# Edits to a nanobody directed at a 3D domain-containing protein

The target is a 3D domain-containing protein from Verrucomicrobiota.

Target sequence: MKLRVARLVTCATLSILFVGCAGRSLPEYEDPLPRSQFMVVRTTAYTHTESDHRPYRNSSAAGTTLDSGPVRSAAADWARWPAGTIFLILATGRLYQVDDYGWALSGRNTIDLYCPSSAEMNDWGVRRVTIQILKWGDPWKSYRILRPRREYAHVRRMLDEIHNFY

Starting nanobody, numbered sequentially along the chain: QVQLQESGGGLVQAGGSLRLSCAASGSTFRIYLMGWYRQAPGKLRELVAAITNKGFAYYADSVKGRFTISRDNAKNTVYLQMNSLKAEDTAVYYCNAAVTSDDQVRDYWGQGTQVTVSS

This is the structural model for those sequences.
């Protein structure tokens, strides 16, 4: 399940005290990994069909299409891996672009990898892999994309971290 | 140890084409990633295109549809076909190769080749 702000957008209607993105605790904060060309990172997997069956909702938070082609989509904490970051998983030879984020990823050293099918997603599970960064995304472009969504606690955490890190 | 030699740069009119080559020596099929970067004066070096040993290719948005990266395993060489060149493509182009060796990963860089696109 993808915890993009889509489910939590309804929390912006603050007339109902019982509706709850404001009541949901953020994931436990992890200290960021040192910035490096090569990193060992925890990875999980997601698929379009698991999170949302609407075919035209193939768009990432960065405005790109979720993609299973030569460069696949990935979601991460954008303070740690800014939107536009390109990386390779050494073990699989697959290329990824960070183009999404989510509640469960905020403050965490986890990268969520787009898989085109549930079978591939389930086979991946949770594992630690070595990645190579080919290109770091722009943290201030990431900041500008996130800033309009600052009503959400996970977005505010990333915005604060970007100011502290960069 | 891997040595990289770029060739194919030069002066070309806008709208023209060039083909860059990068020949690797010292390691043949243990190079898991090769790529092209470019640096224009006063700018940071940027990734242009990369290709994995499994054939997956990445292209920067500014070159997608105009540039094609490919490899020739028999010659241990990676190419960048650059079509529809623009003045903004003027830069020194660098080849990069990433290798694994004995539990270590590292990359290597060529010395660069100048590409100049004139109006």
């Amino acid at each position: 399940m993808k915890l993009r702000v889509a489910r939590l957008v309804t929390c912006a209607t603050l007339s109902i005290l019982f509706v709850g993105c404001a009541g949901r605790s953020l994931p436990e904060y992890e200290d960021p990994l040192p910035r490096s060309q090569f990193m060992v990172v925890r990875t999980t997997a997601y698929t379009h069909t698991e999170s949302d069956h609407r075919p035209y909702r193939n768009s990432s938070a960065a405005g790109t299409t979720l993609d299973s082609g030569p460069v696949r989509s990935a979601a991460a904490d954008w303070a740690r891996w800014p939107a536009g970051t390109i990386f390779l998983i050494l073990a699989t030879g697959r290329l990824y672009q960070v183009d999404d984020y989510g509640w469960a990823l905020s403050g965490r050293n986890t990268i969520d990898l787009y898989c085109p099918s549930s079978a591939e997603m389930n086979d991946w599970g949770v594992r630690r892999v070595t990645i190579q960064i080919l290109k770091w995304g722009d943290p201030w472009k990431s900041y500008r994309i996130l800033r309009p969504r600052r009503e959400y606690a996970h977005v505010r955490r990333m915005l604060d971290e970007i100011h502290n890190f960069y | 140890q891997v040595q990289l030699q770029e060739s194919g740069g030069g002066l070309v009119q806008a709208g023209g084409s060039l083909r860059l080559s990068c020949a690797a020596s010292g390691s043949t099929f243990r190079i898991y990633l090769m790529g092209w970067y470019r640096q224009a004066p006063g700018k940071l070096r940027e990734l242009v295109a990369a290709i994995t040993n499994k054939g997956f290719a990445y292209y920067a948005d500014s070159v997608k549809g105009r540039f094609t990266i490919s490899r020739d395993n028999a010659k241990n060489t990676v190419y960048l076909q650059m079509n529809s060149l623009k003045a903004e493509d003027t830069a020194v182009y660098y080849c990069n190769a990433a290798v694994t060796s004995d539990d270590q990963v590292r990359d290597y860089w060529g010395q660069g080749t100048q590409v100049t696109v004139s109006s």

All structures and binding outcomes here are predicted rather than measured.

(1) The first candidate changes Tyr32 to Asn in the binder's CDR1 loop, where the tyrosine lies against target Leu88 and Leu90 and hydrogen-bonds to target Gln132. The variant shows reduced predicted binding. Asn32 retains only Leu90, and a new hydrogen bond from binder Thr52 to the backbone of target Gly93 does not compensate. A small polar side chain probably covers the leucines poorly. The starting design stays.

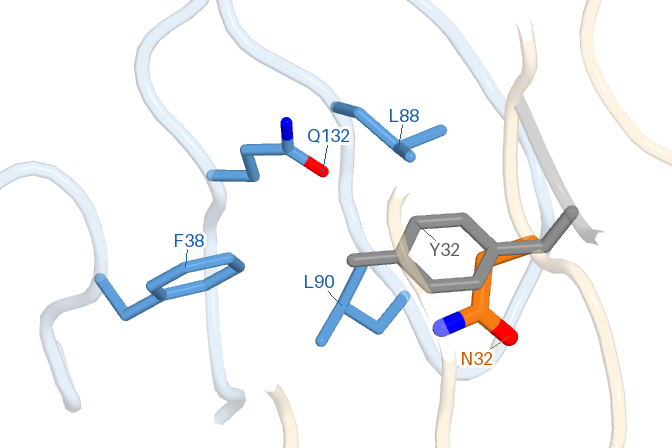
Tyr32 to Asn, with the old side chain in gray, the new one in orange, and target Phe38, Leu88, Leu90 and Gln132 in blue. The close-ups each come from a single predicted structure, whose polar contacts are dashed; the discussion ignores those that don't recur across predictions.

(2) Arg106 to Gly removes a CDR3 side chain that only grazes target Phe38. Against the target, this edit is predicted to make a better binder. Gly106 has no lasting target contact, so the contacts do not explain the gain, although glycine may let the loop settle more easily. The edit is carried forward.

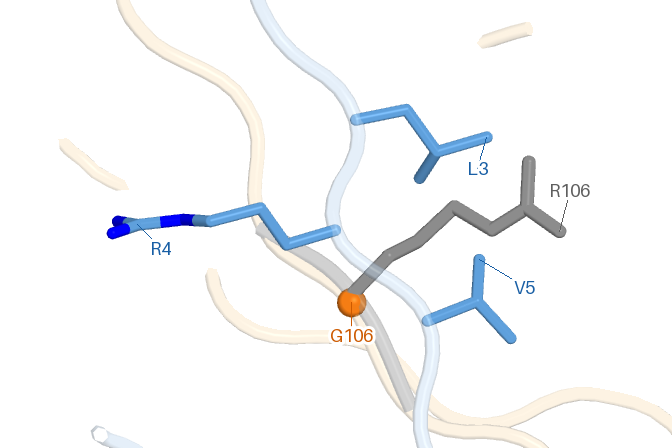
Arg106 to Gly, with the old binder overlaid on the new pose, and target Leu3, Arg4 and Val5.

(3) Tyr58 to Phe takes the hydroxyl off a CDR2 ring that rests on target Val71 and Ile86. The prediction is that this greatly reduces binding. Phe58 rests on the same residues, so the hydroxyl appears to matter for a reason the contacts do not reveal. Tyr58 is retained.

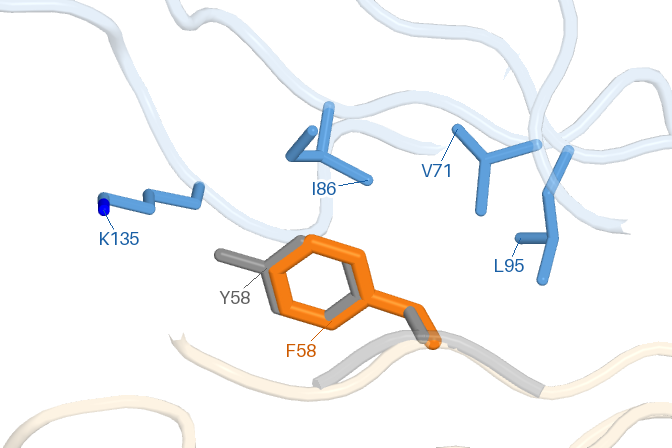
Tyr58 to Phe, with target Val71, Ile86, Leu95 and Lys135.

(4) Asp107 to Glu lengthens an acidic CDR3 side chain that, in the best design so far, just reaches target Gln37. For this variant, the computed strength of binding stays about the same. Glu107 hydrogen-bonds to Gln37, while binder Val105 loses its contact with target Leu90, and these changes may offset each other. The edit is not adopted.

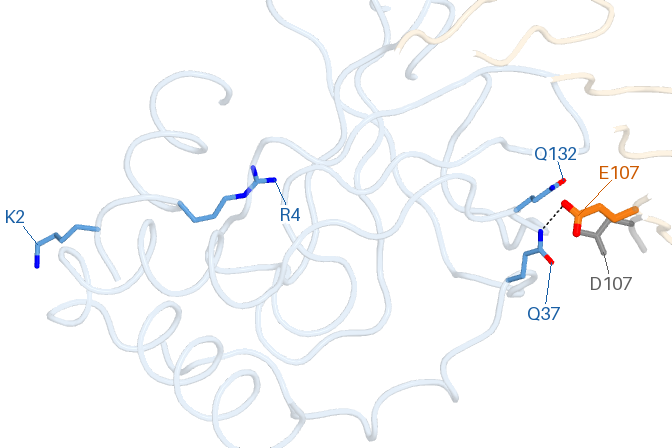
Asp107 to Glu, with target Lys2, Arg4, Gln37 and Gln132.

(5) Ala98 to Gly deletes a methyl group in CDR3, where the alanine brushes target Gln132. Compared with the best design so far, predicted binding is better. Gly98 makes no persistent contact itself, but the binder's framework residue Tyr37 recovers a hydrogen bond to the backbone of target Leu134 that the starting design also has. The extra room or flexibility may help the framework meet this target strand. Gly98 is carried forward with Gly106.

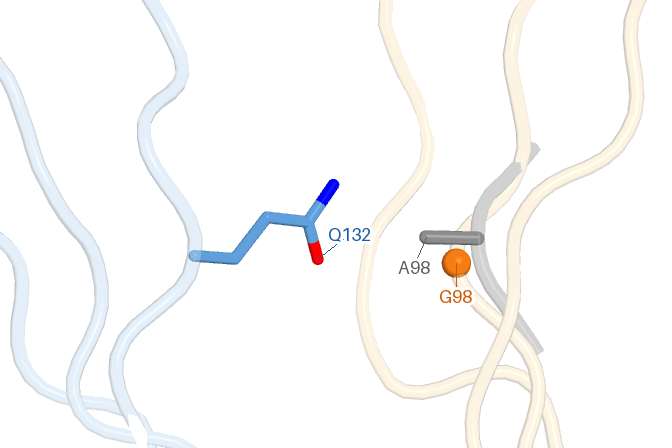
Ala98 to Gly, with target Gln132.

(6) This candidate combines Tyr32 to Thr with Tyr58 to Leu. Tyr32 covers target Leu88, Leu90 and Gln132, hydrogen-bonding to the last, while Tyr58 covers target Val71 and Ile86. The modelled effect is strongly unfavorable for binding. The nanobody can no longer be placed reliably on the target, so its new contacts are unknown. Losing both rings plausibly removes too much packing surface, but their shares cannot be separated. Neither edit is kept.

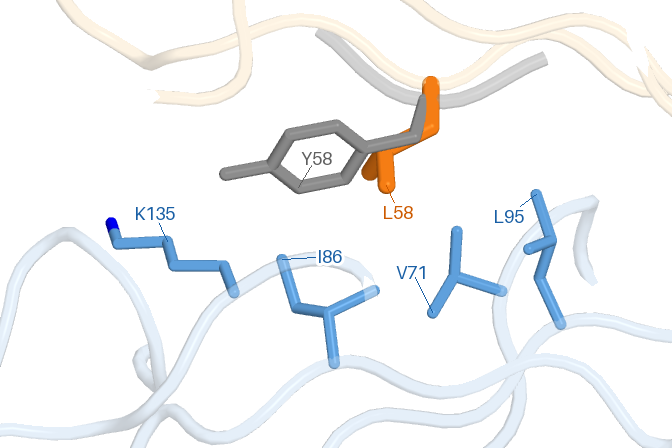
Tyr58 to Leu, with target Val71, Ile86, Leu95 and Lys135.

(7) Leu33 to Ile in CDR1 is paired with Asp107 to Arg in CDR3. Leu33 sits against target Leu88 and Leu134, and Asp107 now hydrogen-bonds to target Gln37. The variant shows sharply reduced predicted binding. The nanobody shifts on the target, Ile33 keeps only Leu88, Arg107 forms a salt bridge with target Asp67, and binder Phe56 leaves target Pro70. The charge reversal may favor a poorer pose despite the salt bridge, though neither edit is tested alone. Both are dropped.

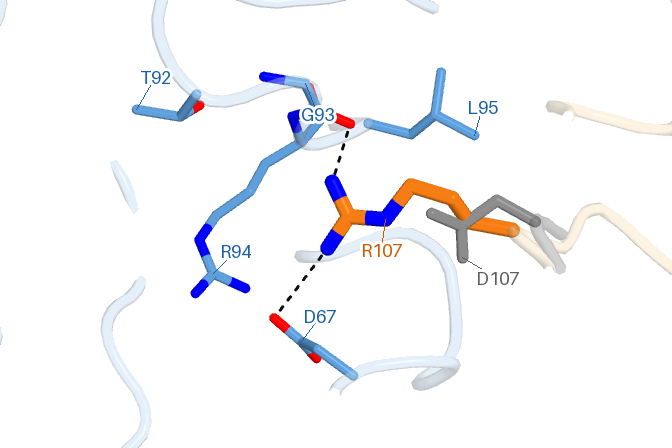
Asp107 to Arg, with the old binder overlaid on the new pose, and target Asp67, Thr92, Gly93, Arg94 and Leu95.

(8) Tyr32 to Asn recurs, now alongside Gly98 and Gly106, replacing the ring that spans target Leu88, Leu90 and Gln132. Against the target, it is expected to make a worse binder. Asn32 again holds only Leu90. Binder Thr52 picks up target Leu88 and Gly93, while binder Phe56 loses target Pro70. The glycines apparently do not make up for poor coverage of the leucines, and Tyr32 stays.

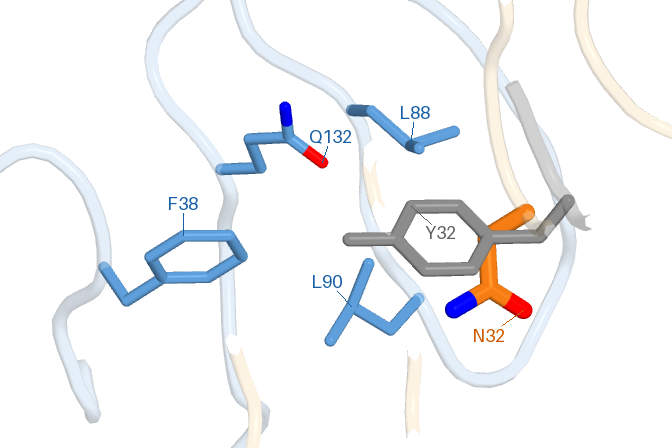
Tyr32 to Asn, with target Phe38, Leu88, Leu90 and Gln132.

(9) Asn96 to Pro alters the base of CDR3, where the asparagine has marginal contact with target Gln132. The prediction is a large loss of binding. Pro96 has no stable target contact. Binder Leu33, Ala50 and Thr52 gain packing on target Gln132, Leu134 and Leu88, respectively, but binder Tyr32 and Tyr37 lose their hydrogen bonds and Phe56 loses target Pro70. Proline constrains the backbone and lacks an amide hydrogen, so it may distort the support for these residues. The edit is rejected.

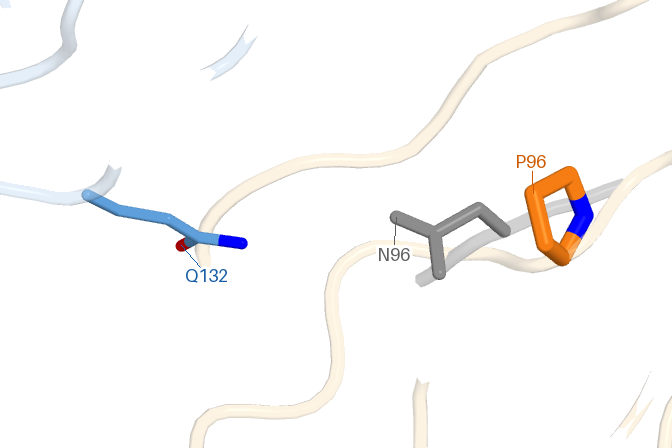
Asn96 to Pro, with target Gln132.

(10) Lys54 to Ile replaces a charged CDR2 residue that lightly contacts target Thr92. For this variant, the predicted strength of binding falls. Ile54 settles against target Gly93, an added contact that does not account for the decline. A flexible, charged side chain may suit this loop position better than a branched hydrophobic one. Lys54 remains.

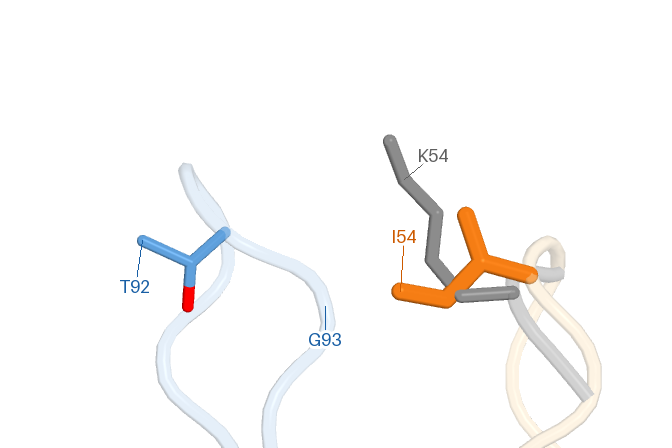
Lys54 to Ile, with target Thr92 and Gly93.

(11) Tyr32 to Leu and Phe56 to Leu replace two aromatic residues. Tyr32 contacts target Leu88, Leu90 and Gln132, and Phe56, in CDR2, lies against target Pro70 and Arg94. Set against the best design so far, modelled binding is far worse. Leu32 keeps only Leu90, and Leu56 merely skims target Pro70, Gly93, Arg94 and Leu95. Thinner packing at both sites is a likely cause, but neither edit can be singled out. Both are discarded.

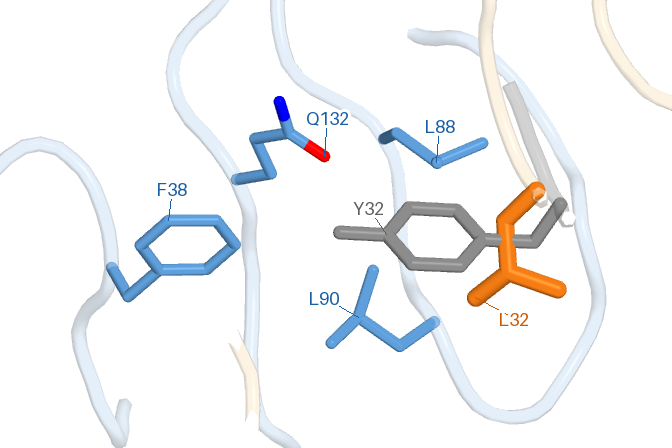
Tyr32 to Leu, with target Phe38, Leu88, Leu90 and Gln132.

(12) Tyr32 to Gln puts an amide longer than asparagine in place of the ring on target Leu88, Leu90 and Gln132. The computed effect is unfavorable for binding. Gln32 makes only glancing contact with the leucines and no hydrogen bond to Gln132. Added length does not seem to make a polar group suit this hydrophobic patch, and the edit is dropped.

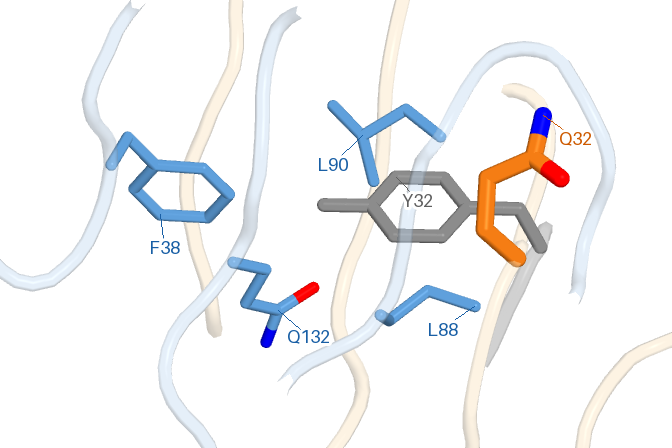
Tyr32 to Gln, with target Phe38, Leu88, Leu90 and Gln132.

(13) Lys54 to Ile is combined with Asn96 to His. The original residues make faint contact with target Thr92 and Gln132, respectively. The variant shows greatly reduced predicted binding. Ile54 again meets target Gly93, and His96 only brushes Gln132. Binder Asp107 gains a hydrogen bond to Gln132, while binder Val105 loses target Leu90. The loss exceeds that of Ile54 alone, suggesting that the bulkier histidine adds a cost, perhaps by displacing CDR3. Neither edit is kept.

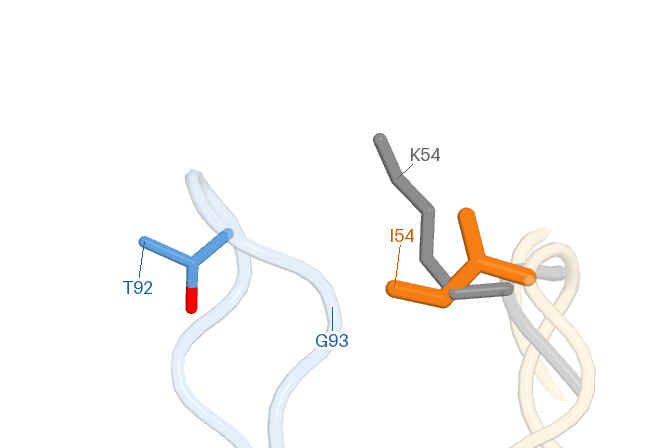
Lys54 to Ile, with target Thr92 and Gly93.

(14) Tyr32 to Arg introduces a positive charge where the tyrosine meets target Leu88, Leu90 and Gln132. Against the target, this is predicted to make a much worse binder. Arg32 scarcely reaches Leu90 and loses the other contacts, including the hydrogen bond. Its charged end probably favors water over the leucine surface. Tyr32 is retained.

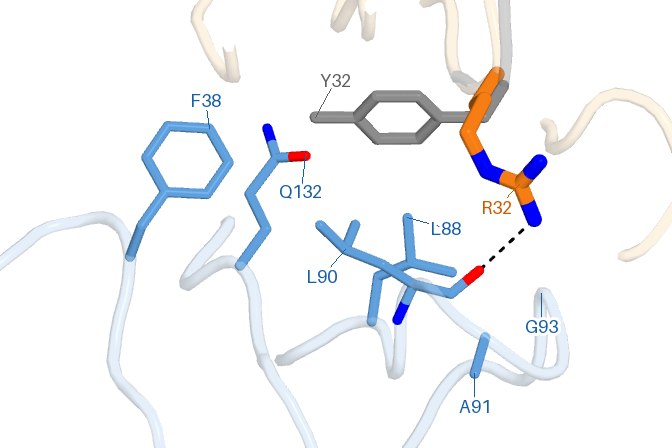
Tyr32 to Arg, with target Phe38, Leu88, Leu90, Ala91, Gly93 and Gln132.

(15) Thr52 to Val swaps a hydroxyl for a methyl group in a CDR2 residue that rests on target Leu95. The prediction is essentially no change in binding. Val52 keeps Leu95 and adds target Leu88. The side chains are similar in shape, which may matter more here than polarity. The best design so far keeps Thr52.

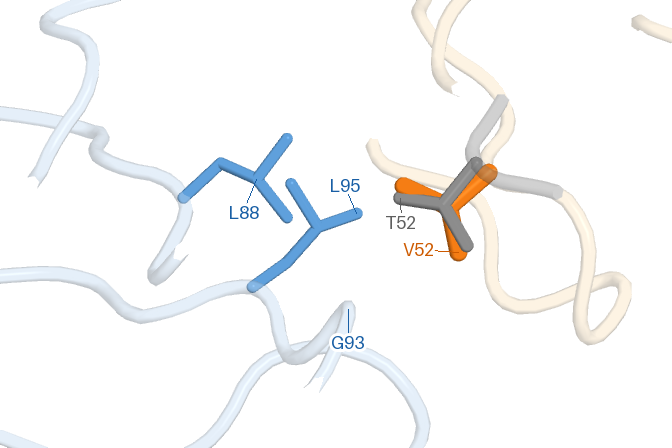
Thr52 to Val, with target Leu88, Gly93 and Leu95.

(16) Leu33 to Val in CDR1 accompanies Val105 to Pro in CDR3. Leu33 contacts target Leu88 and Leu134, and Val105 contacts target Phe38 and Leu90. Relative to the best design so far, predicted binding is better. Val33 keeps only Leu88, Pro105 keeps both Phe38 and Leu90, and binder Thr52 and Lys54 gain packing against target Gly93. Proline may steady CDR3, and the smaller valine may let CDR2 approach the target, but the gain can be assigned only to the pair. Both are carried forward.

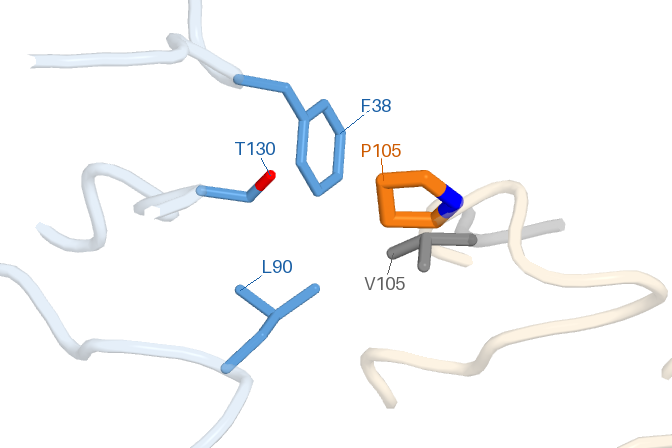
Val105 to Pro, with target Phe38, Leu90 and Thr130.

(17) Tyr32 to Asn is paired with Pro105 to Gly. Both original residues contact target Leu90, with Tyr32 also on target Leu88 and Gln132 and Pro105 on target Phe38. The predicted effect is strongly unfavorable for binding. Asn32 holds only Leu90, and Gly105 barely reaches Phe38. The drop is larger than for Asn32 alone in earlier designs, which suggests that losing the proline's packing or rigidity adds to it. Both edits are rejected.

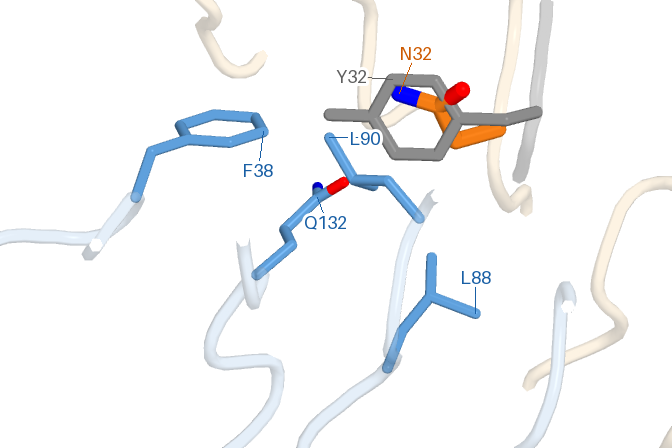
Tyr32 to Asn, with target Phe38, Leu88, Leu90 and Gln132.

(18) Tyr32 to Ile substitutes a branched hydrophobic side chain for the ring that covers target Leu88 and Leu90 and hydrogen-bonds to target Gln132. The variant shows roughly unchanged predicted binding. Ile32 contacts only Leu90, but binder Val33 gains target Leu134 and binder Phe56 gains target Leu95. Hydrophobic character and this added packing may compensate, so the ring and its hydrogen bond appear dispensable, at least alongside Val33 and Pro105. The edit is not adopted.

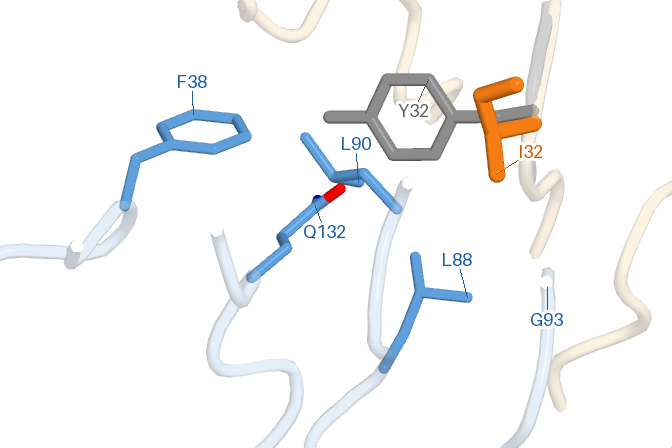
Tyr32 to Ile, with target Phe38, Leu88, Leu90, Gly93 and Gln132.

The best design overall is candidate 16, which carries Leu33 to Val, Ala98 to Gly, Val105 to Pro and Arg106 to Gly. It is predicted to bind far better than the starting nanobody, and its interface is modelled with confidence.

Final sequence: QVQLQESGGGLVQAGGSLRLSCAASGSTFRIYVMGWYRQAPGKLRELVAAITNKGFAYYADSVKGRFTISRDNAKNTVYLQMNSLKAEDTAVYYCNAGVTSDDQPGDYWGQGTQVTVSS

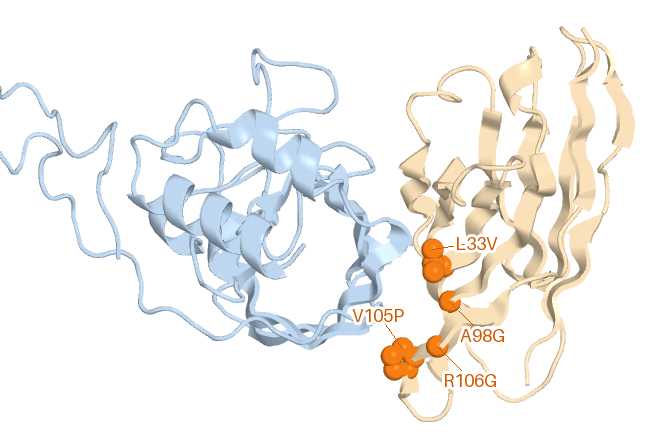
The whole final complex, with the target in pale blue, the binder in pale orange and side chains that differ from the start as orange spheres.

The predictions favor a binder that covers the target's Phe38, Leu88 and Leu90 with hydrophobic side chains. Tyrosine serves at binder position 32, with isoleucine about equal in the final design, and Val33 and Pro105 are favored as a pair. In CDR2, the predictions support tyrosine at 58, hydroxyl included, against target Val71 and Ile86, threonine or valine at 52 against target Leu95, and lysine over isoleucine at 54. Binder Phe56 covers target Pro70 and Arg94, although its contribution is not isolated.

In the binder's framework, Tyr37 hydrogen-bonds to the backbone of target Leu134, and Leu47 lies against target Leu134 and Lys135. In CDR3, either aspartate or glutamate at 107 can hydrogen-bond to target Gln37, and glycine is favored at 98 and 106, where it makes no steady contact.

The predictions disfavor polar or charged replacements at 32, phenylalanine at 58, proline and probably histidine at 96, and replacing Tyr32 together with Phe56, Tyr58 or Pro105 in the ways tried. Arg107 combined with Ile33 is also disfavored. An added contact is not enough in itself, since several candidates gain one and are still predicted to bind less well.